The binder covers a patch of a heavy metal transporter from the Patescibacteria group: a helix that runs from exposed nonpolar side chains to acidic ones, the strand beside it, and the adjoining loops.

Target sequence: MFNLLKKKQVGEQVTFTISGMHCVSCSMNIDGELEDLPGVVSAETSYAAGKSVVIFDSQKVSSEKIKSVIDSLGYTAVKSTSSSH

The starting design, a 68-residue minibinder, meets this surface with its third and fourth helices.

Starting sequence: MTKAEVVELIRREMPPEFAPAVIAAFLEIINQGLSDPEIDKVYRVLRKKFRKNRKPLRRIFRKVLKGR

Predicted complex (target, then binder):
């Protein structure tokens, strides 16, 4: 039923570099829209850093969906973390 | 938004036990004329203190800052 026995705390992390944030309320708008998405565990967008760190359930939402939501708000999100090492 | 409108919004959005602390923080922002980086710091502190109320907290910030 729940993941207590397996400790399957699904929280994949993605970091986006965000262009187009002109004020501190921009980061709050991004946080709000992402936290309203099903599958997003948390979002913390730093206006000063120009980055958004999003924790999400990869079974419910993808990083591409998260990017598209940020883009739909009028910003440009570029995934900072790739599979390359 | 007036200070009275801010107080009423916070009381409506936040649980009663948290509203006074949030009101005090917002009045400090308004009275001191905090800059965007200072407001960002206050926002981040409040998010940590009131983790279970991040959505109403963010809604309050968005409304108060809308006219800036």
């Amino acid at each position: 039923m729940f993941n207590l026995l397996k400790k399957k705390q699904v929280g994949e992390q993605v970091t986006f570099t965000i262009s187009g944030m002109h004020c501190v309320s921009c980061s709050m708008n991004i946080d709000g829209e992402l936290e309203d998405l099903p599958g997003v565990v948390s979002a913390e967008t730093s206006y000063a850093a120009g980055k958004s760190v999003v924790i999400f359930d990869s079974q419910k939402v993808s990083s591409e969906k998260i990017k598209s939501v940020i883009d739909s708000l009028g910003y440009t999100a570029v995934k900072s973390t790739s599979s390359s090492h | 938004m007036t200070k009275a409108e801010v107080v009423e919004l916070i009381r409506r959005e936040m649980p009663p036990e948290f509203a006074p602390a949030v009101i005090a923080a917002f009045l400090e922002i308004i009275n001191q004329g905090l800059s965007d980086p200072e407001i960002d710091k206050v926002y981040r502190v409040l998010r940590k203190k009131f983790r279970k109320n991040r959505k109403p907290l963010r809604r309050i910030f968005r409304k108060v800052l809308k006219g800036r």

All structures and binding effects here are computed rather than measured, and may be mistaken. Each design modifies the best one so far, called the parent sequence.

## Design 1

Binder R62, in helix 4, lies against target M28 and hydrogen-bonds to N29. What does R to L at position 62 do?

Prediction: The substitution is computed to be favorable and is kept. Leucine loses the hydrogen bond but touches target S25, M28 and N29, probably suiting the nonpolar methionine. Elsewhere, binder D40 gains a hydrogen bond to target S46.

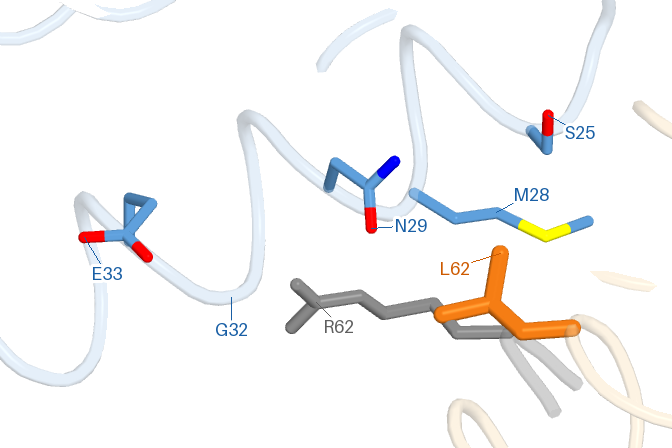
R to L at position 62, with the old side chain gray, the new one orange, and target residues including S25, M28 and N29 blue. Throughout, dashed lines are the polar contacts of just the one model drawn; only those that persist from model to model count as bonds in the text.

## Design 2

Binder I39 touches target V24, binder R54 grazes target E35, and binder R58 rests on target M28 and G32. What follows from I to Y at position 39, R to Y at position 54 and R to K at position 58?

Prediction: The design underperforms badly in silico and is dropped. It cannot be placed reliably on the target, so no contacts explain the loss.

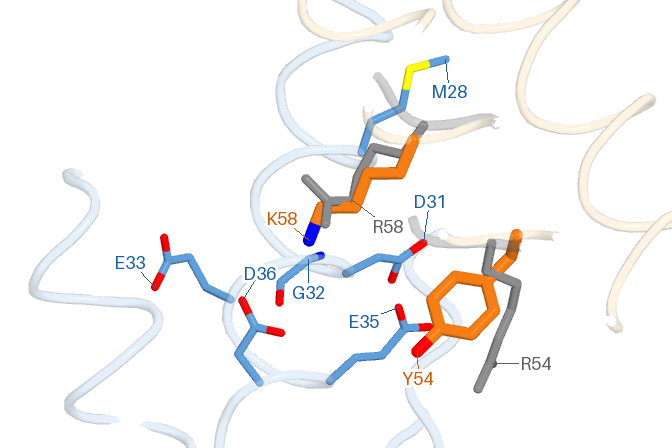
R to K at position 58 and R to Y at position 54, overlaid on the parent's pose near target M28, G32 and E35.

## Design 3

Binder L62 contacts target S25, M28 and N29. How does L to Q at position 62 compare?

Prediction: Computed affinity is essentially unchanged, and leucine stays. Glutamine touches target M28 and hydrogen-bonds to N29, perhaps offsetting the lost packing.

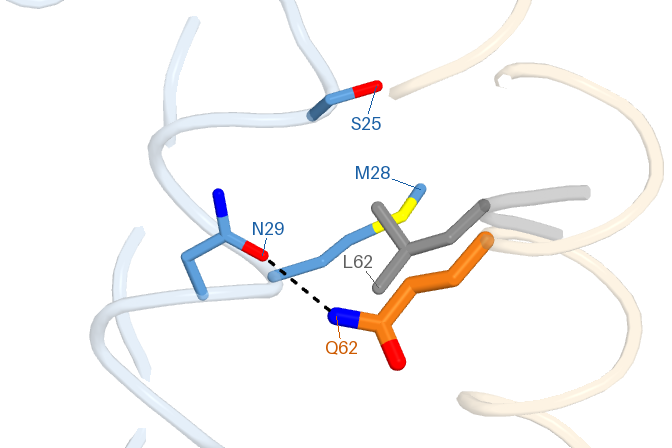
L to Q at position 62, beside target S25, M28 and N29.

## Design 4

In helix 4, binder R54 skims target E35, and binder L65 leans on target M28. What about R to V at position 54 with L to Y at position 65?

Prediction: Modelled affinity decreases, so the parent sequence stands. No dependable binding arrangement emerges, and either substitution could be responsible.

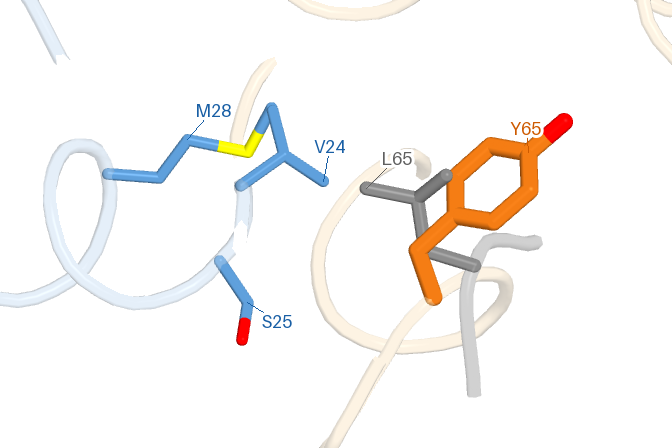
L to Y at position 65, near target V24, S25 and M28.

## Design 5

Binder R44, in helix 3, only brushes target S46. What comes of R to L at position 44?

Prediction: This design outperforms in silico and becomes the parent sequence. Leucine settles against target S46, and that closer fit may outweigh the loss of a salt bridge between binder R47 and target E44.

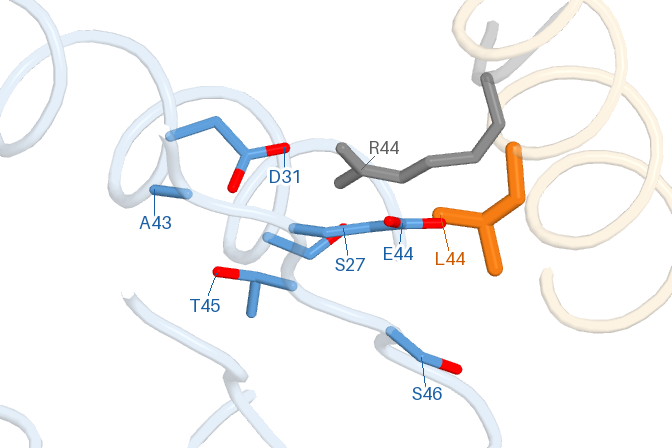
R to L at position 44, facing target E44, T45 and S46.

## Design 6

Binder Y43 touches target M28 and hydrogen-bonds to D31, while binder K48 has no lasting contact. How do Y to N at position 43 and K to R at position 48 fare?

Prediction: The pair is computed to be favorable, and both carry forward. Asparagine still touches target M28, and arginine forms a salt bridge with target E44. That bridge may help compensate for losing the hydrogen bond and binder L44's contact with target S46, but this design does not separate the substitutions.

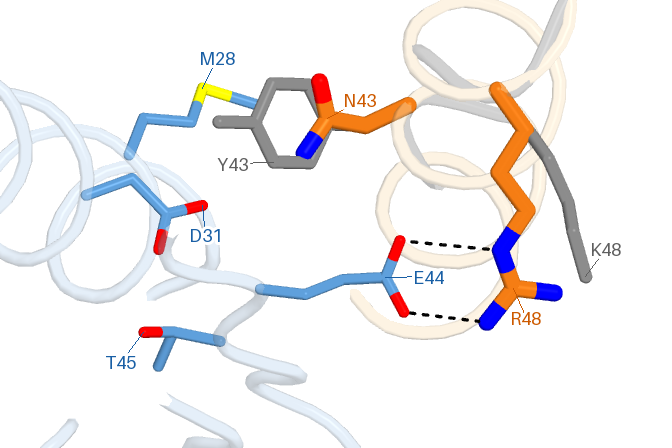
Y to N at position 43 and K to R at position 48, with target M28, D31 and E44.

## Design 7

Binder D36 touches target V24 and Y47 and hydrogen-bonds to the V24 backbone. Binder N43 and L62 both meet target M28, the leucine also reaching S25. What happens with D to I at position 36, N to M at position 43 and L to N at position 62?

Prediction: Computed affinity decreases sharply, and none is kept. The binder shifts: isoleucine retains only target Y47, methionine covers V24 and M28, and asparagine hardly reaches S25. Isoleucine's side chain cannot hydrogen-bond and asparagine offers little nonpolar surface, so both may contribute.

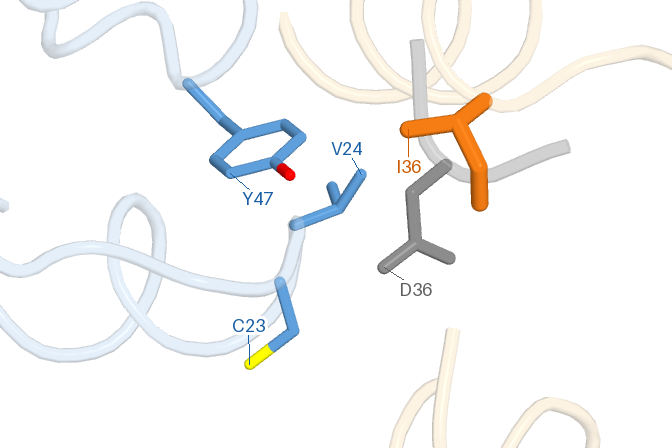
D to I at position 36, near target C23, V24 and Y47.

## Design 8

Binder E17, in helix 2, has no regular target partner, and binder N43 touches target M28. What is the effect of E to K at position 17 with N to Y at position 43?

Prediction: The design roughly matches the parent sequence in silico and is not adopted. Lysine makes no lasting contact, while tyrosine keeps target M28 and hydrogen-bonds to D31. Binder L44 regains target S46, but binder R54 loses a salt bridge to target E44, so the changes may cancel.

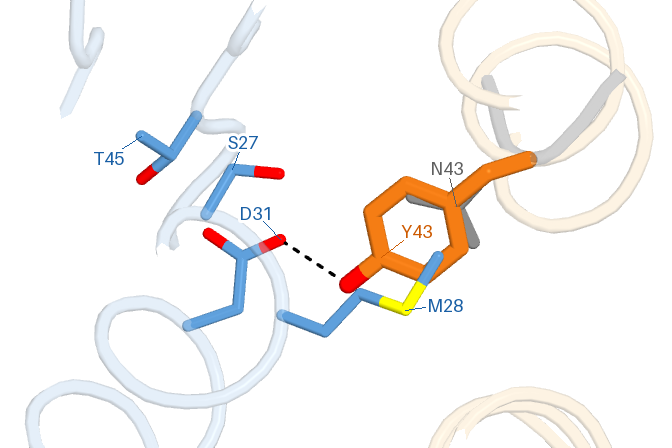
N to Y at position 43, beside target S27, M28 and D31.

## Design 9

Binder D40 touches target V24 and hydrogen-bonds to S46 and the backbone of Y47 and A48. Binder K55 forms a salt bridge with target D36, and binder L65 meets target M28. What do D to E at position 40, K to Y at position 55 and L to P at position 65 bring?

Prediction: They are computed to be strongly unfavorable and are discarded. The binder's placement is uncertain, but plausibly glutamate is too long for the hydrogen bonds, tyrosine forfeits the charge pair, or proline disrupts helix 4.

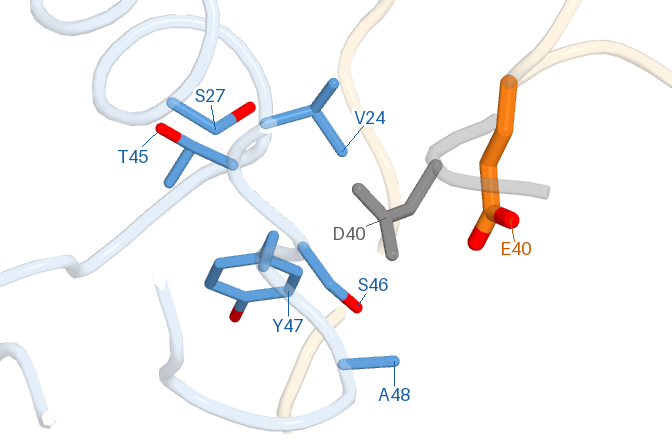
D to E at position 40, near target V24, S46, Y47 and A48.

## Design 10

Binder N43 rests on target M28, while binder K63 and K66, in helix 4, lack stable target contacts. What results from N to Y at position 43 with K to A at positions 63 and 66?

Prediction: The combination underperforms in silico and is set aside. Tyrosine touches target M28 and hydrogen-bonds to D31, and binder L44 and L65 gain packing, so the contacts do not explain the decline. Losing positive charge near an acidic surface might matter.

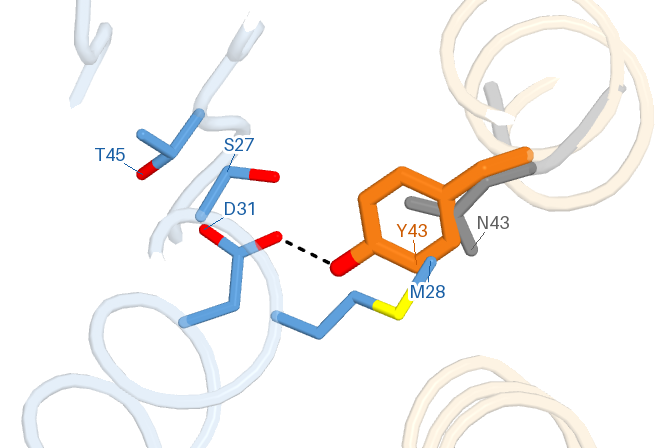
N to Y at position 43, with target M28, D31 and T45.

## Design 11

Binder P37, in helix 3, touches target Y47, whereas binder L27 (helix 2) and V45 (helix 3) have no persistent contact. How about L to F at position 27, P to E at position 37 and V to R at position 45?

Prediction: Modelled affinity increases greatly, and all three enter the parent sequence. Glutamate lies against target A48, while the other two remain unengaged. So small a contact change hardly explains the gain; a steadier binder fold is one possibility.

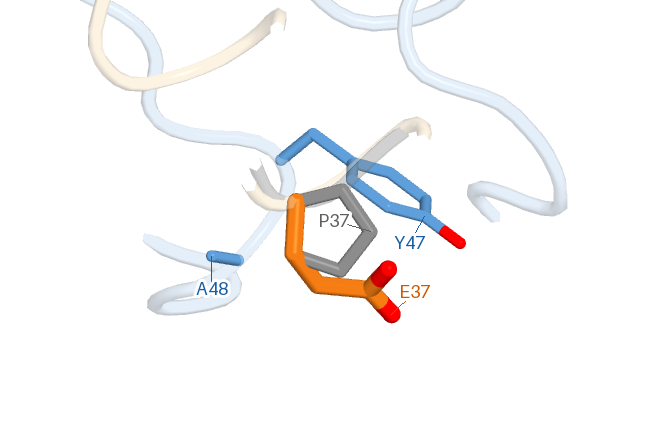
P to E at position 37, beside target Y47 and A48.

## Design 12

In helix 3, binder K41 has no consistent target partner, and binder N43 meets target M28. What do K to E at position 41 and N to Y at position 43 do together?

Prediction: The pair is computed to be highly unfavorable and is not kept. Glutamate finds no partner, tyrosine stays on target M28, and binder R54 gains a salt bridge to target E35, leaving the drop unexplained.

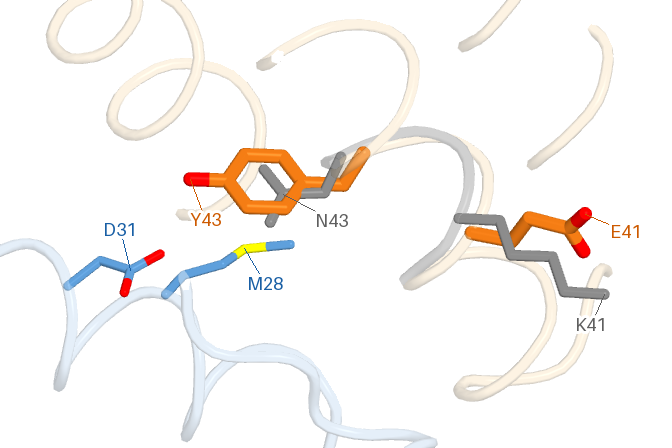
N to Y at position 43 and K to E at position 41, with target M28 and D31.

## Design 13

Binder N43 contacts target M28. What does N to Y at position 43 do alone?

Prediction: Computed affinity decreases steeply, so asparagine stays. Tyrosine touches target M28 without its earlier hydrogen bond to D31, and binder R54 again pairs with target E35. The ring may fit this parent sequence poorly, although design 8 tolerates it in another context.

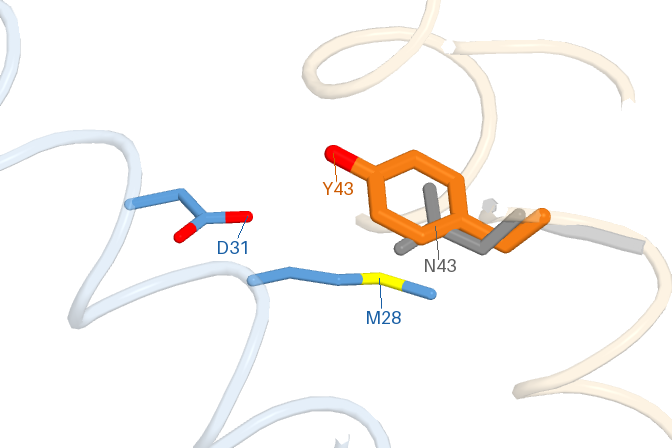
N to Y at position 43, near target M28 and D31.

## Design 14

Neither binder M14, in a loop, nor binder K41 holds a target contact. What follows from M to L at position 14 with K to E at position 41?

Prediction: This design underperforms by a wide margin in silico and is dropped. Neither new residue engages the target, so any effect may come through folding or overall charge.

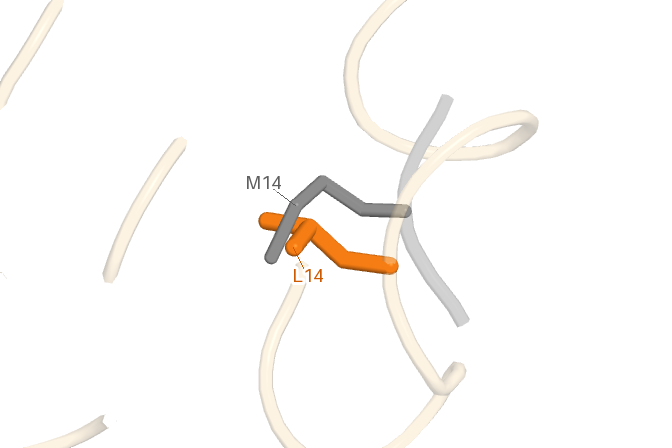
M to L at position 14, with no target residue close enough to draw.

## Design 15

Binder K63, like M14, has no lasting hold on the target. How does M to L at position 14 fare with K to E at position 63?

Prediction: Modelled affinity decreases greatly, and the parent sequence remains. Again, neither position gains a contact. The shared leucine or the charge reversals could explain this result and the previous one.

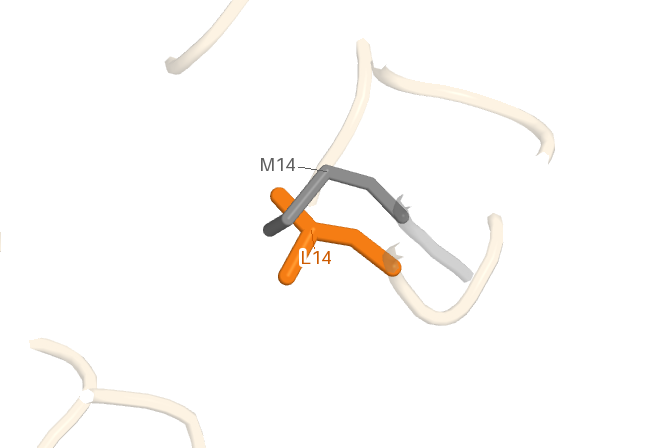
M to L at position 14, with no target residue nearby.

## Design 16

Binder Q32, in helix 2, makes no sustained target contact. What does Q to E at position 32 change?

Prediction: The substitution is computed to be about neutral and is not retained. Glutamate is also unengaged, suggesting that this site tolerates negative charge.

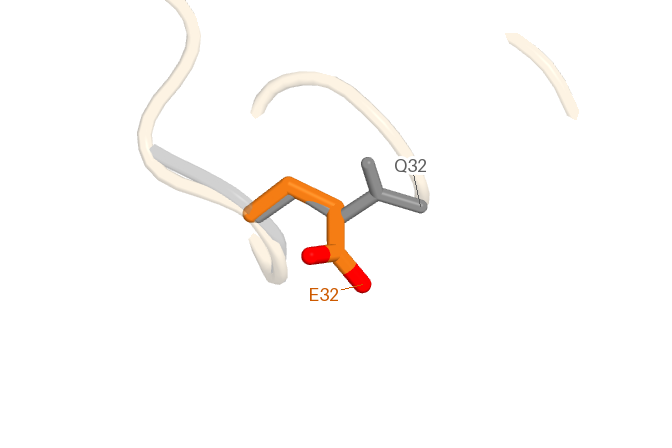
Q to E at position 32, with no target residue in range.

## Design 17

Binder N43 touches target M28, while binder M14 and P56, the latter in helix 4, lack regular target partners. What comes of M to L at position 14, N to Y at position 43 and P to A at position 56?

Prediction: The design underperforms severely in silico and is discarded. Tyrosine meets target M28, binder R54 pairs with target E35, and the other new residues stay unengaged. Judging by design 13, tyrosine alone could account for the loss.

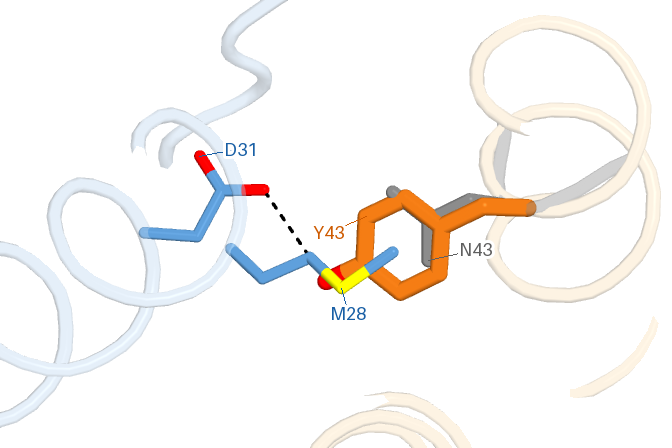
N to Y at position 43, facing target M28 and D31.

## What the predictions favor

Design 11 is the overall best and far outperforms the start in silico. Its substitutions give the binder F27, E37, N43, L44, R45, R48 and L62.

Final sequence: MTKAEVVELIRREMPPEFAPAVIAAFFEIINQGLSDEEIDKVNLRLRRKFRKNRKPLRRIFLKVLKGR

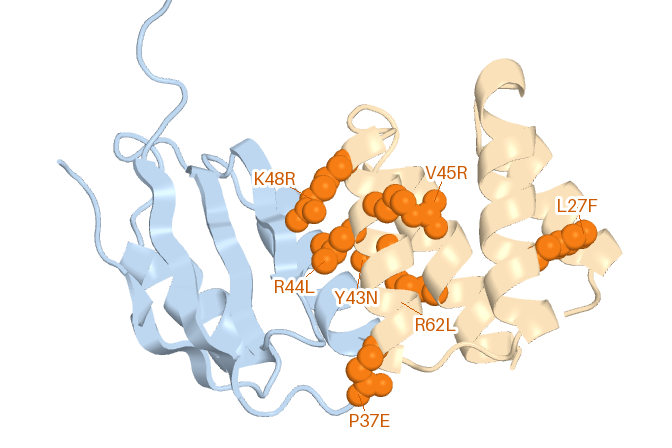
The final complex, with the target pale blue, the binder pale orange, and side chains that differ from the start as orange spheres.

The predictions favor nonpolar cover for target V24 and M28, supplied by binder I39, F61, L62 and L65, though glutamine also serves at position 62. Beside these, they prefer compact asparagine at binder position 43, and leucine at 44 against target S46. Short acidic side chains at binder positions 36 and 40 accept hydrogen bonds from the target backbone at V24, Y47 and A48. Positive side chains at binder positions 47, 48, 55 and 58 pair with the target's acidic D31, E35, D36 and E44.

In the final binder, the clearest thing to avoid is tyrosine at position 43. The predictions also caution against replacing the hydrogen-bonding aspartates, L65 or M14, and against removing or reversing lysine charges, although that evidence comes only from combined substitutions.